Engineer: The target is a PLAT domain-containing protein from Mariniradius, possibly just one domain of it: MLVLALFSCKRPANEQLQSETEVAKEDTTAFSLDSFTEFPEEVMGCSCYFGLDSAAFAQGQYEFVSDFGETAFVSINGEITKFTRVSREEVDSVTTKSRYENLDFWLSIQLIDGRALDYEVSRMTGKMTLGNKSGKEISVDLFGVCGC

The starting minibinder is: DDDDFDDFSEEALFRALMGAMDFPRLQLLMRLLFAKMARLLDEGASGEEIWRLRRMLRRLYRMMRRYRRRWRYRRRDAR

The two are predicted to dock like this:
């Protein structure tokens, strides 16, 4: 049993040996939520895009980007990471809560529709919480726009 | 031809839009203009500044409508 096969993953090309969950390391419970500037190519047309505040947002620095469907993106450990929506609730006429998940993380998003900027384009504010299965959570405020 | 041209070159923006067949770049410009509007409103900017920005957005929006079929701009009825 050449366990070293796992280490050869420095270039992993041929083996998804990842096939096995062998040596898990501690730092797997730590993660960072980062800003990103590139709009994911998958998000075309109508979208929501948010930054931490009005200044960051005006500079094109995002914390959360989604389409009007099931897909959202945030940057974790410097890598833009995809999520799928698992629930959505209209709390009231201007407030929604949504939950997104992938294999390792979950996102909880609450958005408040605060002002129309144009036909079917709204400035919104909100809060986002990113968590993993170990119970660690990071929460930030959101400022941005949803529309076409 | 006067301060409008000197202040912000609408001609330069218009030229960029006319030369771009690329829908993603038009979307980028639109997103940046809406982000600027959102910030100006948050800061309580004058009505003149908001109105001028809104005019630019209307022009850009009209140019983008030529491409909307390709991107399902009306978002359909999925929402």
């Amino acid at each position: 049993m050449l366990v070293l096969a796992l280490f050869s993953c420095k270039r992993p090309a041929n083996e998804q040996l990842q096939s096995e969950t062998e040596v898990a390391k501690e730092d797997t419970t730590a993660f960072s939520l980062d800003s990103f500037t590139e709009f994911p190519e998958e998000v075309m047309g109508c979208s929501c895009y948010f930054g931490l505040d009005s200044a960051a947002f005006a500079q094109g620095q995002y914390e959360f980007v989604s389409d009007f469907g099931e897909t959202a993106f945030v940057s974790i450990n410097g890598e833009i990471t995809k999520f799928t929506r698992v629930s959505r609730e209209e709390v009231d006429s201007v407030t929604t809560k949504s939950r997104y998940e992938n294999l390792d993380f979950w996102l909880s998003i609450q958005l408040i529709d605060g002002r129309a900027l144009d036909y079917e384009v709204s400035r919104m504010t909100g809060k986002m919480t990113l968590g993993n299965k170990s119970g660690k959570e990071i929460s930030v405020d959101l400022f941005g726009v949803c529309g076409c | 031809d006067d301060d409008d041209f000197d202040d912000f070159s609408e001609e330069a923006l218009f030229r960029a839009l006319m030369g771009a067949m690329d829908f993603p770049r038009l979307q980028l410009l639109m997103r940046l203009l809406f982000a600027k509007m959102a910030r100006l409103l948050d800061e309580g900017a004058s009505g003149e500044e908001i109105w001028r920005l809104r005019r630019m957005l209307r022009r850009l929006y009209r140019m983008m409508r030529r491409y909307r079929r390709r991107w399902r701009y009306r978002r359909r009825d999925a929402r």

Analyst: All structures and binding outcomes here are computed predictions, not measurements.

Engineer: What do p.Tyr73Ala and p.Arg75Lys do in the binder's third helix?

Analyst: The mutant is predicted to bind more weakly than its parent, the starting design. Arg75 lies against target Cys46, Phe68 and Cys148 and forms a salt bridge with Glu120, whereas lysine holds no steady contact despite its charge. Position 73 makes none either way, so losing Arg75 is the likelier cause.

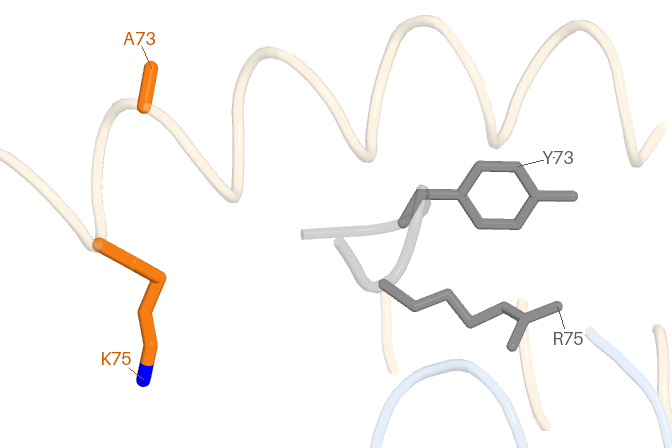
Positions of p.Tyr73Ala and p.Arg75Lys, with old side chains gray and new ones orange; target residues, blue when shown, are too distant here. The close-ups each come from a single predicted structure, whose polar contacts are dashed; only those that persist from model to model count as bonds in the text.

Engineer: And p.Arg31Leu with p.Ala35Ser, in the second helix?

Analyst: Predicted binding is much weaker, with no reliable placement on the target. In the parent, Arg31 rests against target Phe39 and Tyr49, and Ala35 against Phe57. Shortening the arginine or adding a hydroxyl could disturb this aromatic patch.

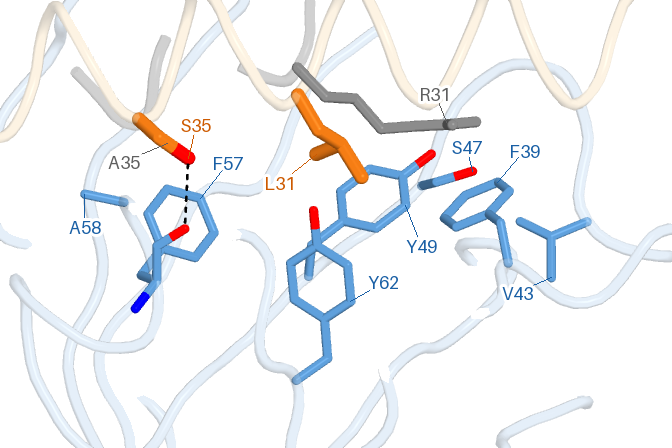
p.Arg31Leu and p.Ala35Ser with target Phe39, Tyr49 and Phe57.

Engineer: What about p.Arg31Gln with p.Arg75Asn?

Analyst: This pair is also predicted to bind far more weakly, and its position is uncertain. Both arginines lie against target aromatic rings, which shorter, neutral amides may cover poorly.

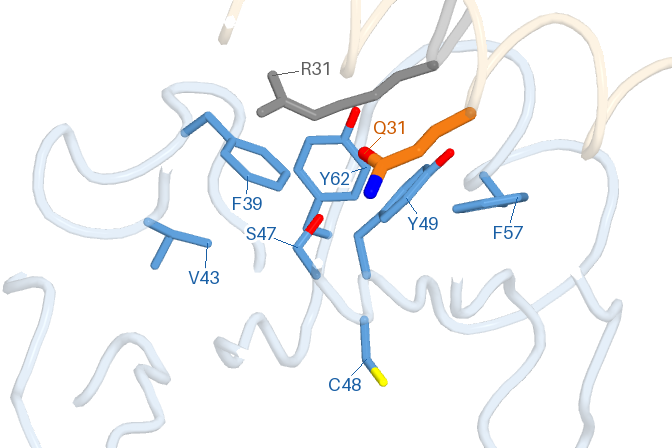
p.Arg31Gln overlaid on the parent's pose, with target Phe39 and Tyr49.

Engineer: How do p.Phe34Gln and p.Leu41Phe fare?

Analyst: They are predicted to bind much more weakly, without a dependable arrangement. Phe34 sits against target Leu117, Asp118 and Val121, and Leu41 against Arg115. Glutamine may give up hydrophobic packing, or the new ring may crowd position 41.

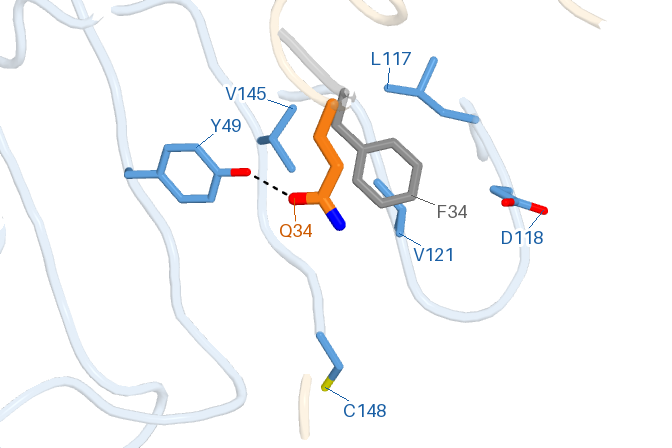
p.Phe34Gln with target Leu117, Asp118 and Val121.

Engineer: And p.Arg54Asn plus p.Arg75Ala?

Analyst: Weaker binding is predicted, so the parent stays. The binder sits differently: Arg54 grazes target Leu117, but Asn54 brushes Phe39, Tyr49 and Tyr62. Ala75 loses the arginine's packing and salt bridge, which may contribute.

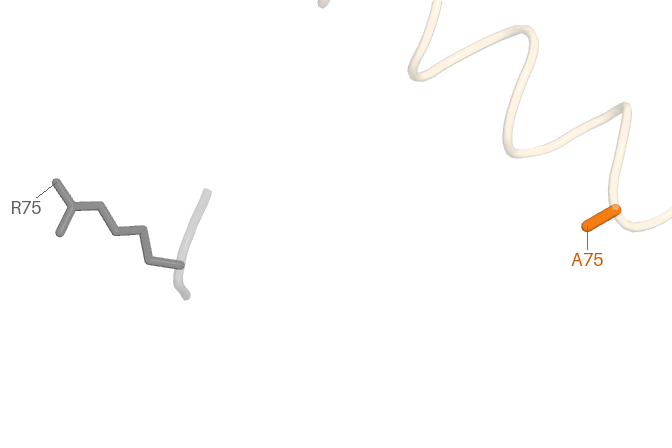
p.Arg75Ala, with the old binder overlaid on the new pose.

Engineer: What happens with p.Asp3Gly and p.Phe34Tyr?

Analyst: The mutant is predicted to bind more tightly and becomes the parent. Tyr34 keeps the ring's contacts, reaches target Val145 and hydrogen-bonds to Asp118. A hydroxyl plausibly suits this spot, where an acid borders hydrophobic residues. Loop position 3 has no steady contact before or after, though its contribution isn't isolated.

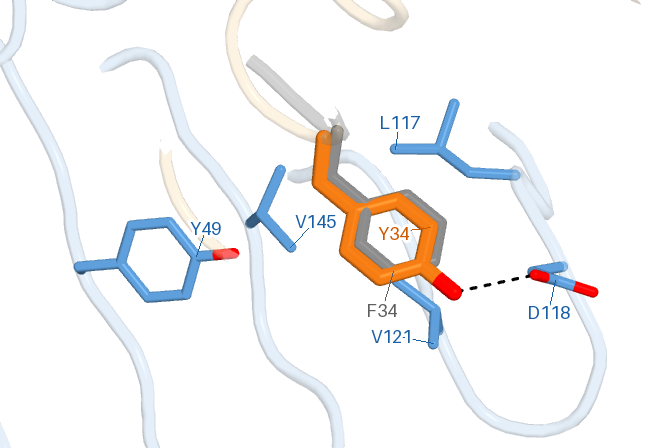
p.Phe34Tyr with target Leu117, Asp118, Val121 and Val145.

Engineer: How about p.Leu32Asn, p.Tyr73Glu and p.Arg75His?

Analyst: The prediction is far weaker binding, with no trustworthy pose. In this parent, Leu32 skims target Gly60 and Tyr62, Tyr73 touches Met44, and Arg75 touches Cys46. Any of those contacts could suffer, and asparagine also favors helices less than leucine does.

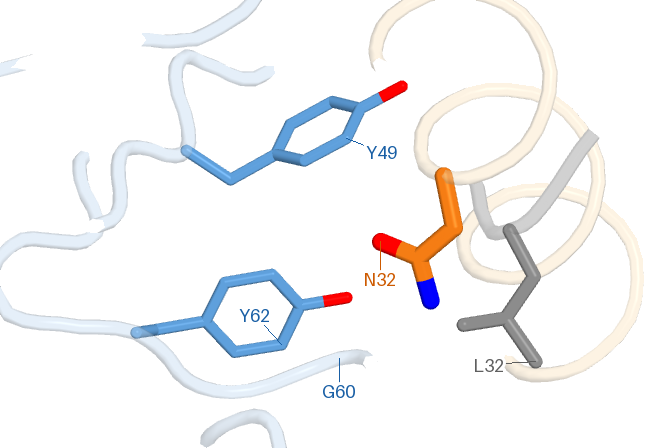
p.Leu32Asn overlaid on the parent's pose, with target Tyr49, Gly60 and Tyr62.

Engineer: And p.Ala35Arg with p.Ala38Val?

Analyst: Tighter binding is predicted, and both carry forward. Ala35 touches only target Phe57, while arginine adds Gly60 and hydrogen-bonds to Tyr62 and the backbone of Phe57 and Ala58. Valine extends position 38's contact from target Phe143 to Phe57, Leu117 and Arg123, apparently filling spare room. Binder Asp42 gains a salt bridge with Arg123, although binder Arg39 loses its packing. Either mutation could drive the gain.

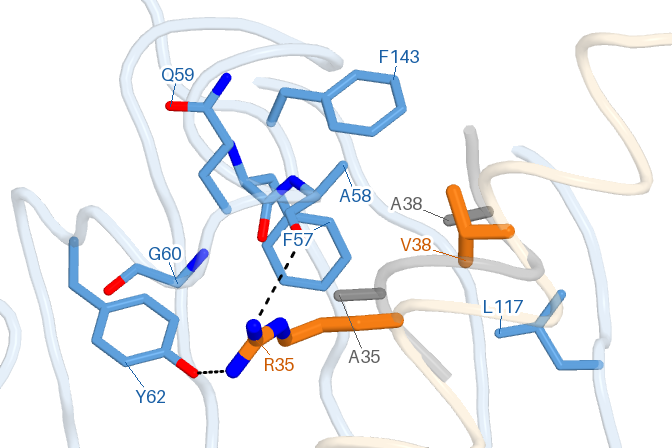
p.Ala35Arg and p.Ala38Val with target Phe57, Tyr62, Leu117 and Phe143.

Engineer: What of p.Tyr34Met and p.Val38Phe?

Analyst: That mutant is predicted to bind far more weakly and cannot be placed reliably. Methionine lacks the hydroxyl that bonds to target Asp118, and phenylalanine may overfill valine's space between target Phe57, Leu117 and Phe143.

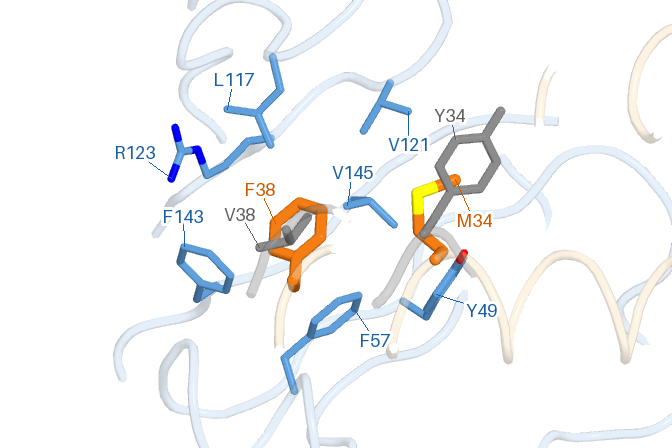
p.Tyr34Met and p.Val38Phe with target Phe57, Leu117, Val121 and Phe143.

Engineer: And p.Pro24Ala with p.Ala78Arg?

Analyst: Predicted binding is about the same, so neither is kept. Pro24 touches target Met44 and Ala78 touches Phe68. Their replacements make no steady contact, suggesting those contacts matter little.

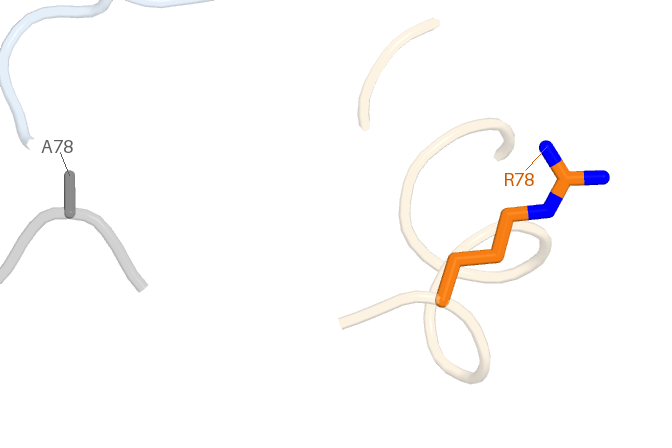
p.Ala78Arg, with the old binder overlaid on the new pose.

Engineer: What do p.Asp6Ala, p.Met30Lys and p.Leu41Gln do?

Analyst: Together they are predicted to bind more tightly, giving a new parent. Met30 only grazes target Cys148, whereas lysine lies against it and hydrogen-bonds to its backbone. Gln41 trades leucine's packing against target Arg115 for hydrogen bonds to Arg115 and Arg123. Loop position 6 has no steady contact either way. The new polar partners may outweigh contacts lost by binder Phe23, Gln27 and Tyr61.

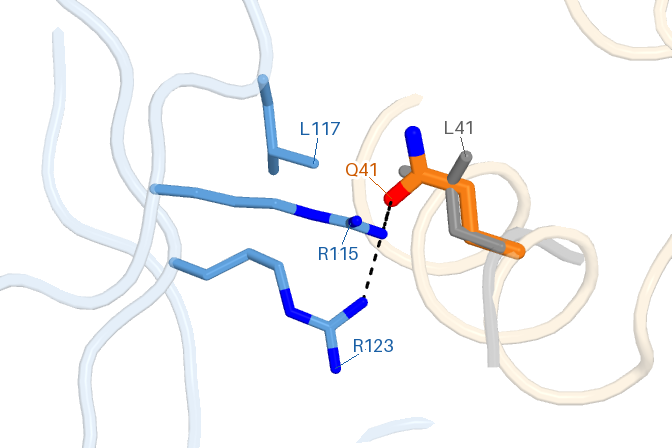
p.Leu41Gln with target Arg115, Leu117 and Arg123.

Engineer: And p.Leu28Asn, p.Met37Leu and p.Trp71Glu?

Analyst: They leave predicted binding essentially unchanged and are dropped. Leu37 touches target Leu117 as methionine does, Asn28 newly brushes Phe39, and position 71 still lacks steady contact. Binder Tyr61 regains a hydrogen bond to target Cys148, while Gln41 loses its bond to Arg123.

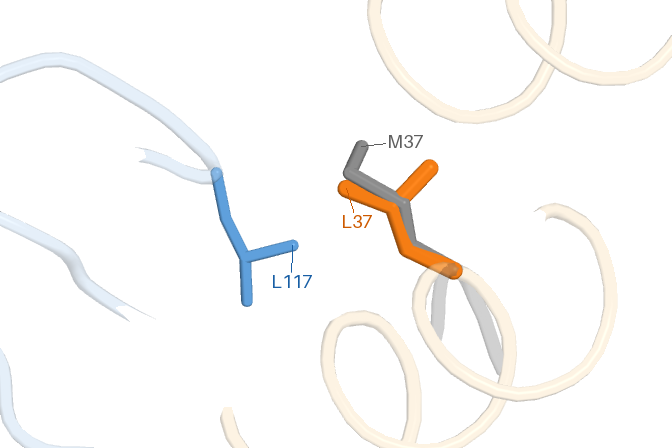
p.Met37Leu with target Leu117.

Engineer: What about p.Arg35Glu with p.Tyr61Trp?

Analyst: Binding is predicted to be much weaker. Yet Glu35 keeps arginine's contact with target Phe57 and hydrogen bond to Tyr62, and Trp61 touches Cys148 as tyrosine does. The contacts don't explain the drop. Perhaps a negative charge suits the aromatic rings and backbone carbonyls near position 35 poorly.

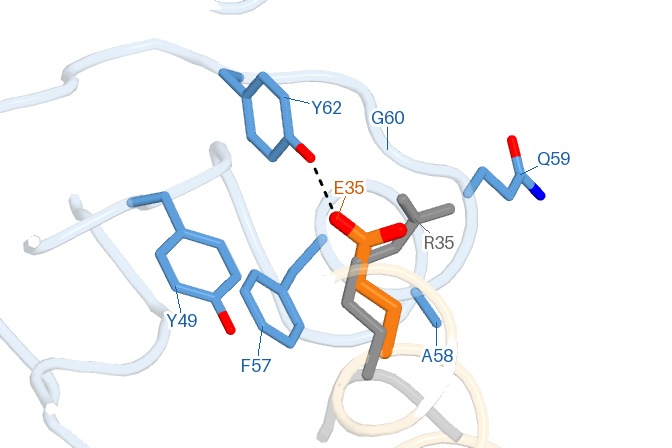
p.Arg35Glu with target Phe57, Ala58, Gly60 and Tyr62.

Engineer: And p.Arg52Glu with p.Ala78Arg?

Analyst: No real change in binding is predicted, and the parent stays. Neither original residue has a steady target contact, nor does Glu52. Arg78 approaches the like-charged target Arg88, and binder Arg39 leaves target Ala58, apparently at little cost.

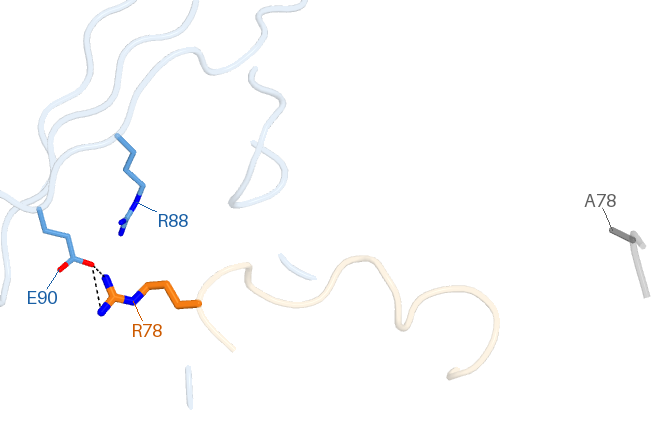
p.Ala78Arg, with the old binder overlaid on the new pose, near target Arg88 and Glu90.

Engineer: How do p.Lys30Leu, p.Arg35His and p.Arg54Tyr fare?

Analyst: This mutant is predicted to bind far more weakly, with no credible pose. The original residues hydrogen-bond to the target: Lys30 to the Cys148 backbone, Arg35 to Tyr62, and Arg54 to the Leu117 backbone. Removing these long, positive donors together may be too costly.

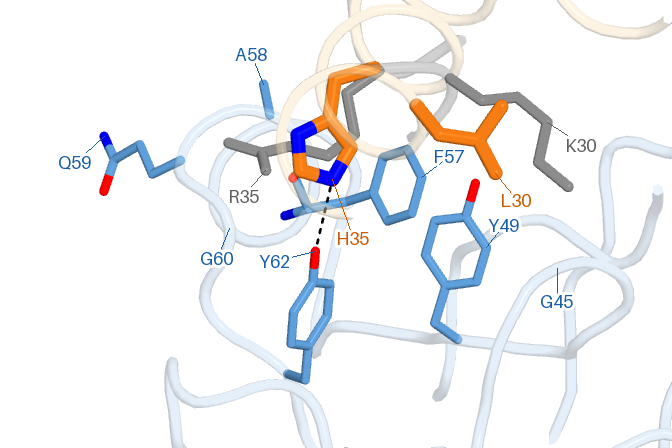
p.Lys30Leu and p.Arg35His with target Gly45, Phe57 and Tyr62.

Engineer: And p.Val38Ser, p.Arg54Lys and p.Leu57Ile?

Analyst: Again, much weaker binding is predicted, and the placement is unreliable. Serine is small and polar for valine's largely hydrophobic site. Lysine might miss Arg54's bond to target Leu117, while Leu57 only skims target Asp118. Their effects can't be separated.

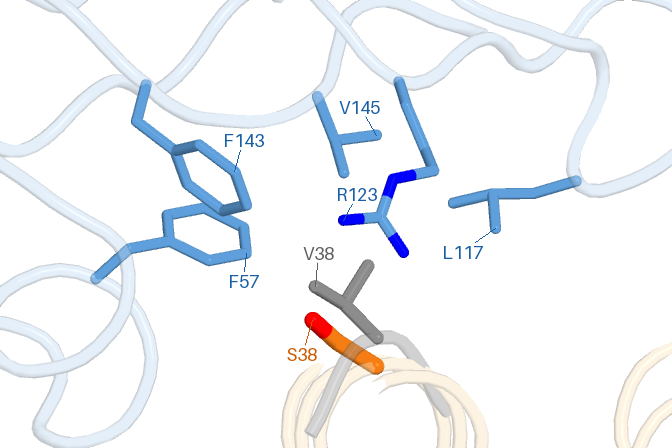
p.Val38Ser overlaid on the parent's pose, with target Phe57, Leu117 and Phe143.

Engineer: What about p.Leu28Asn with p.Ala78Arg?

Analyst: The mutant is predicted to bind about as tightly as the parent, which stays. Asn28 newly brushes target Phe39, and position 78 has no steady contact either way. Binder Arg54 gains a salt bridge with target Asp118, perhaps offsetting Gln41's lost bond to Arg123.

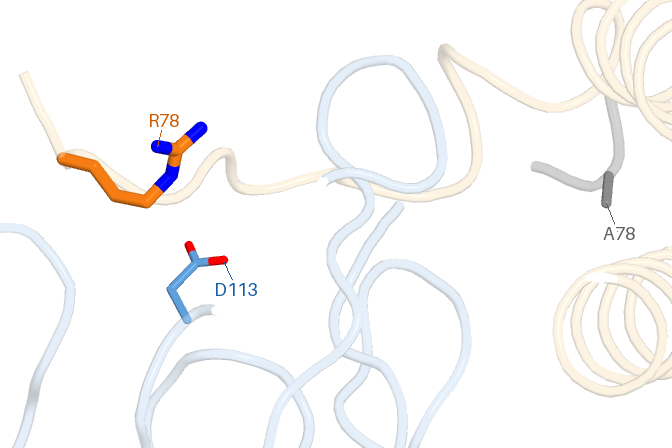
p.Ala78Arg, with the old binder overlaid on the new pose, near target Asp113.

Engineer: Which design is best overall?

Analyst: The current parent, carrying p.Asp3Gly, p.Asp6Ala, p.Met30Lys, p.Phe34Tyr, p.Ala35Arg, p.Ala38Val and p.Leu41Gln. It is predicted to bind far more tightly than the start, with a confidently modelled interface: DDGDFADFSEEALFRALMGAMDFPRLQLLKRLLYRKMVRLQDEGASGEEIWRLRRMLRRLYRMMRRYRRRWRYRRRDAR

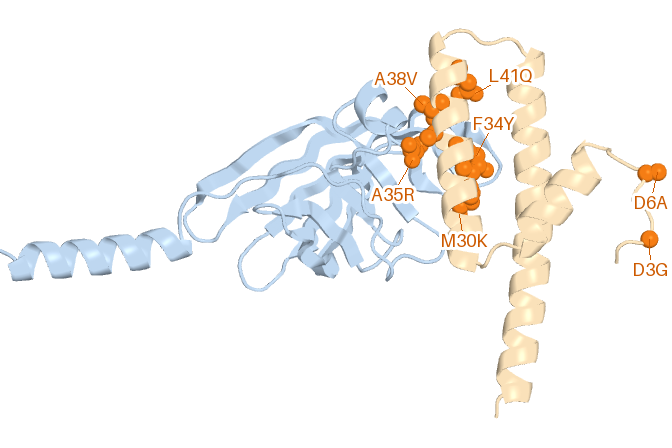
The final complex, with the target pale blue, the binder pale orange and changed side chains as orange spheres.

Engineer: What does this target want from a binder?

Analyst: The predictions favor a second helix with a hydrophobic center and polar partners around it. At the center, Tyr34 offers a ring to target Leu117 and Val121 and a hydroxyl to Asp118, compact Val38 fits between Phe57 and Phe143, and methionine or leucine serves at 37. Long, positive Arg31 and Arg35 meet the target's aromatic patch, while Lys30 and third-helix Arg54 bond to its backbone. Gln41 and Asp42 complement the target's arginines.

The predictions disfavor losing the ring at 34, bulky or polar residues at 38, shorter side chains at 31, and glutamate or histidine at 35. Every mutant replacing Arg75 is also predicted to bind more weakly, though it has no steady contact in the final model. Mutations always come in combination, so each preference is an inference.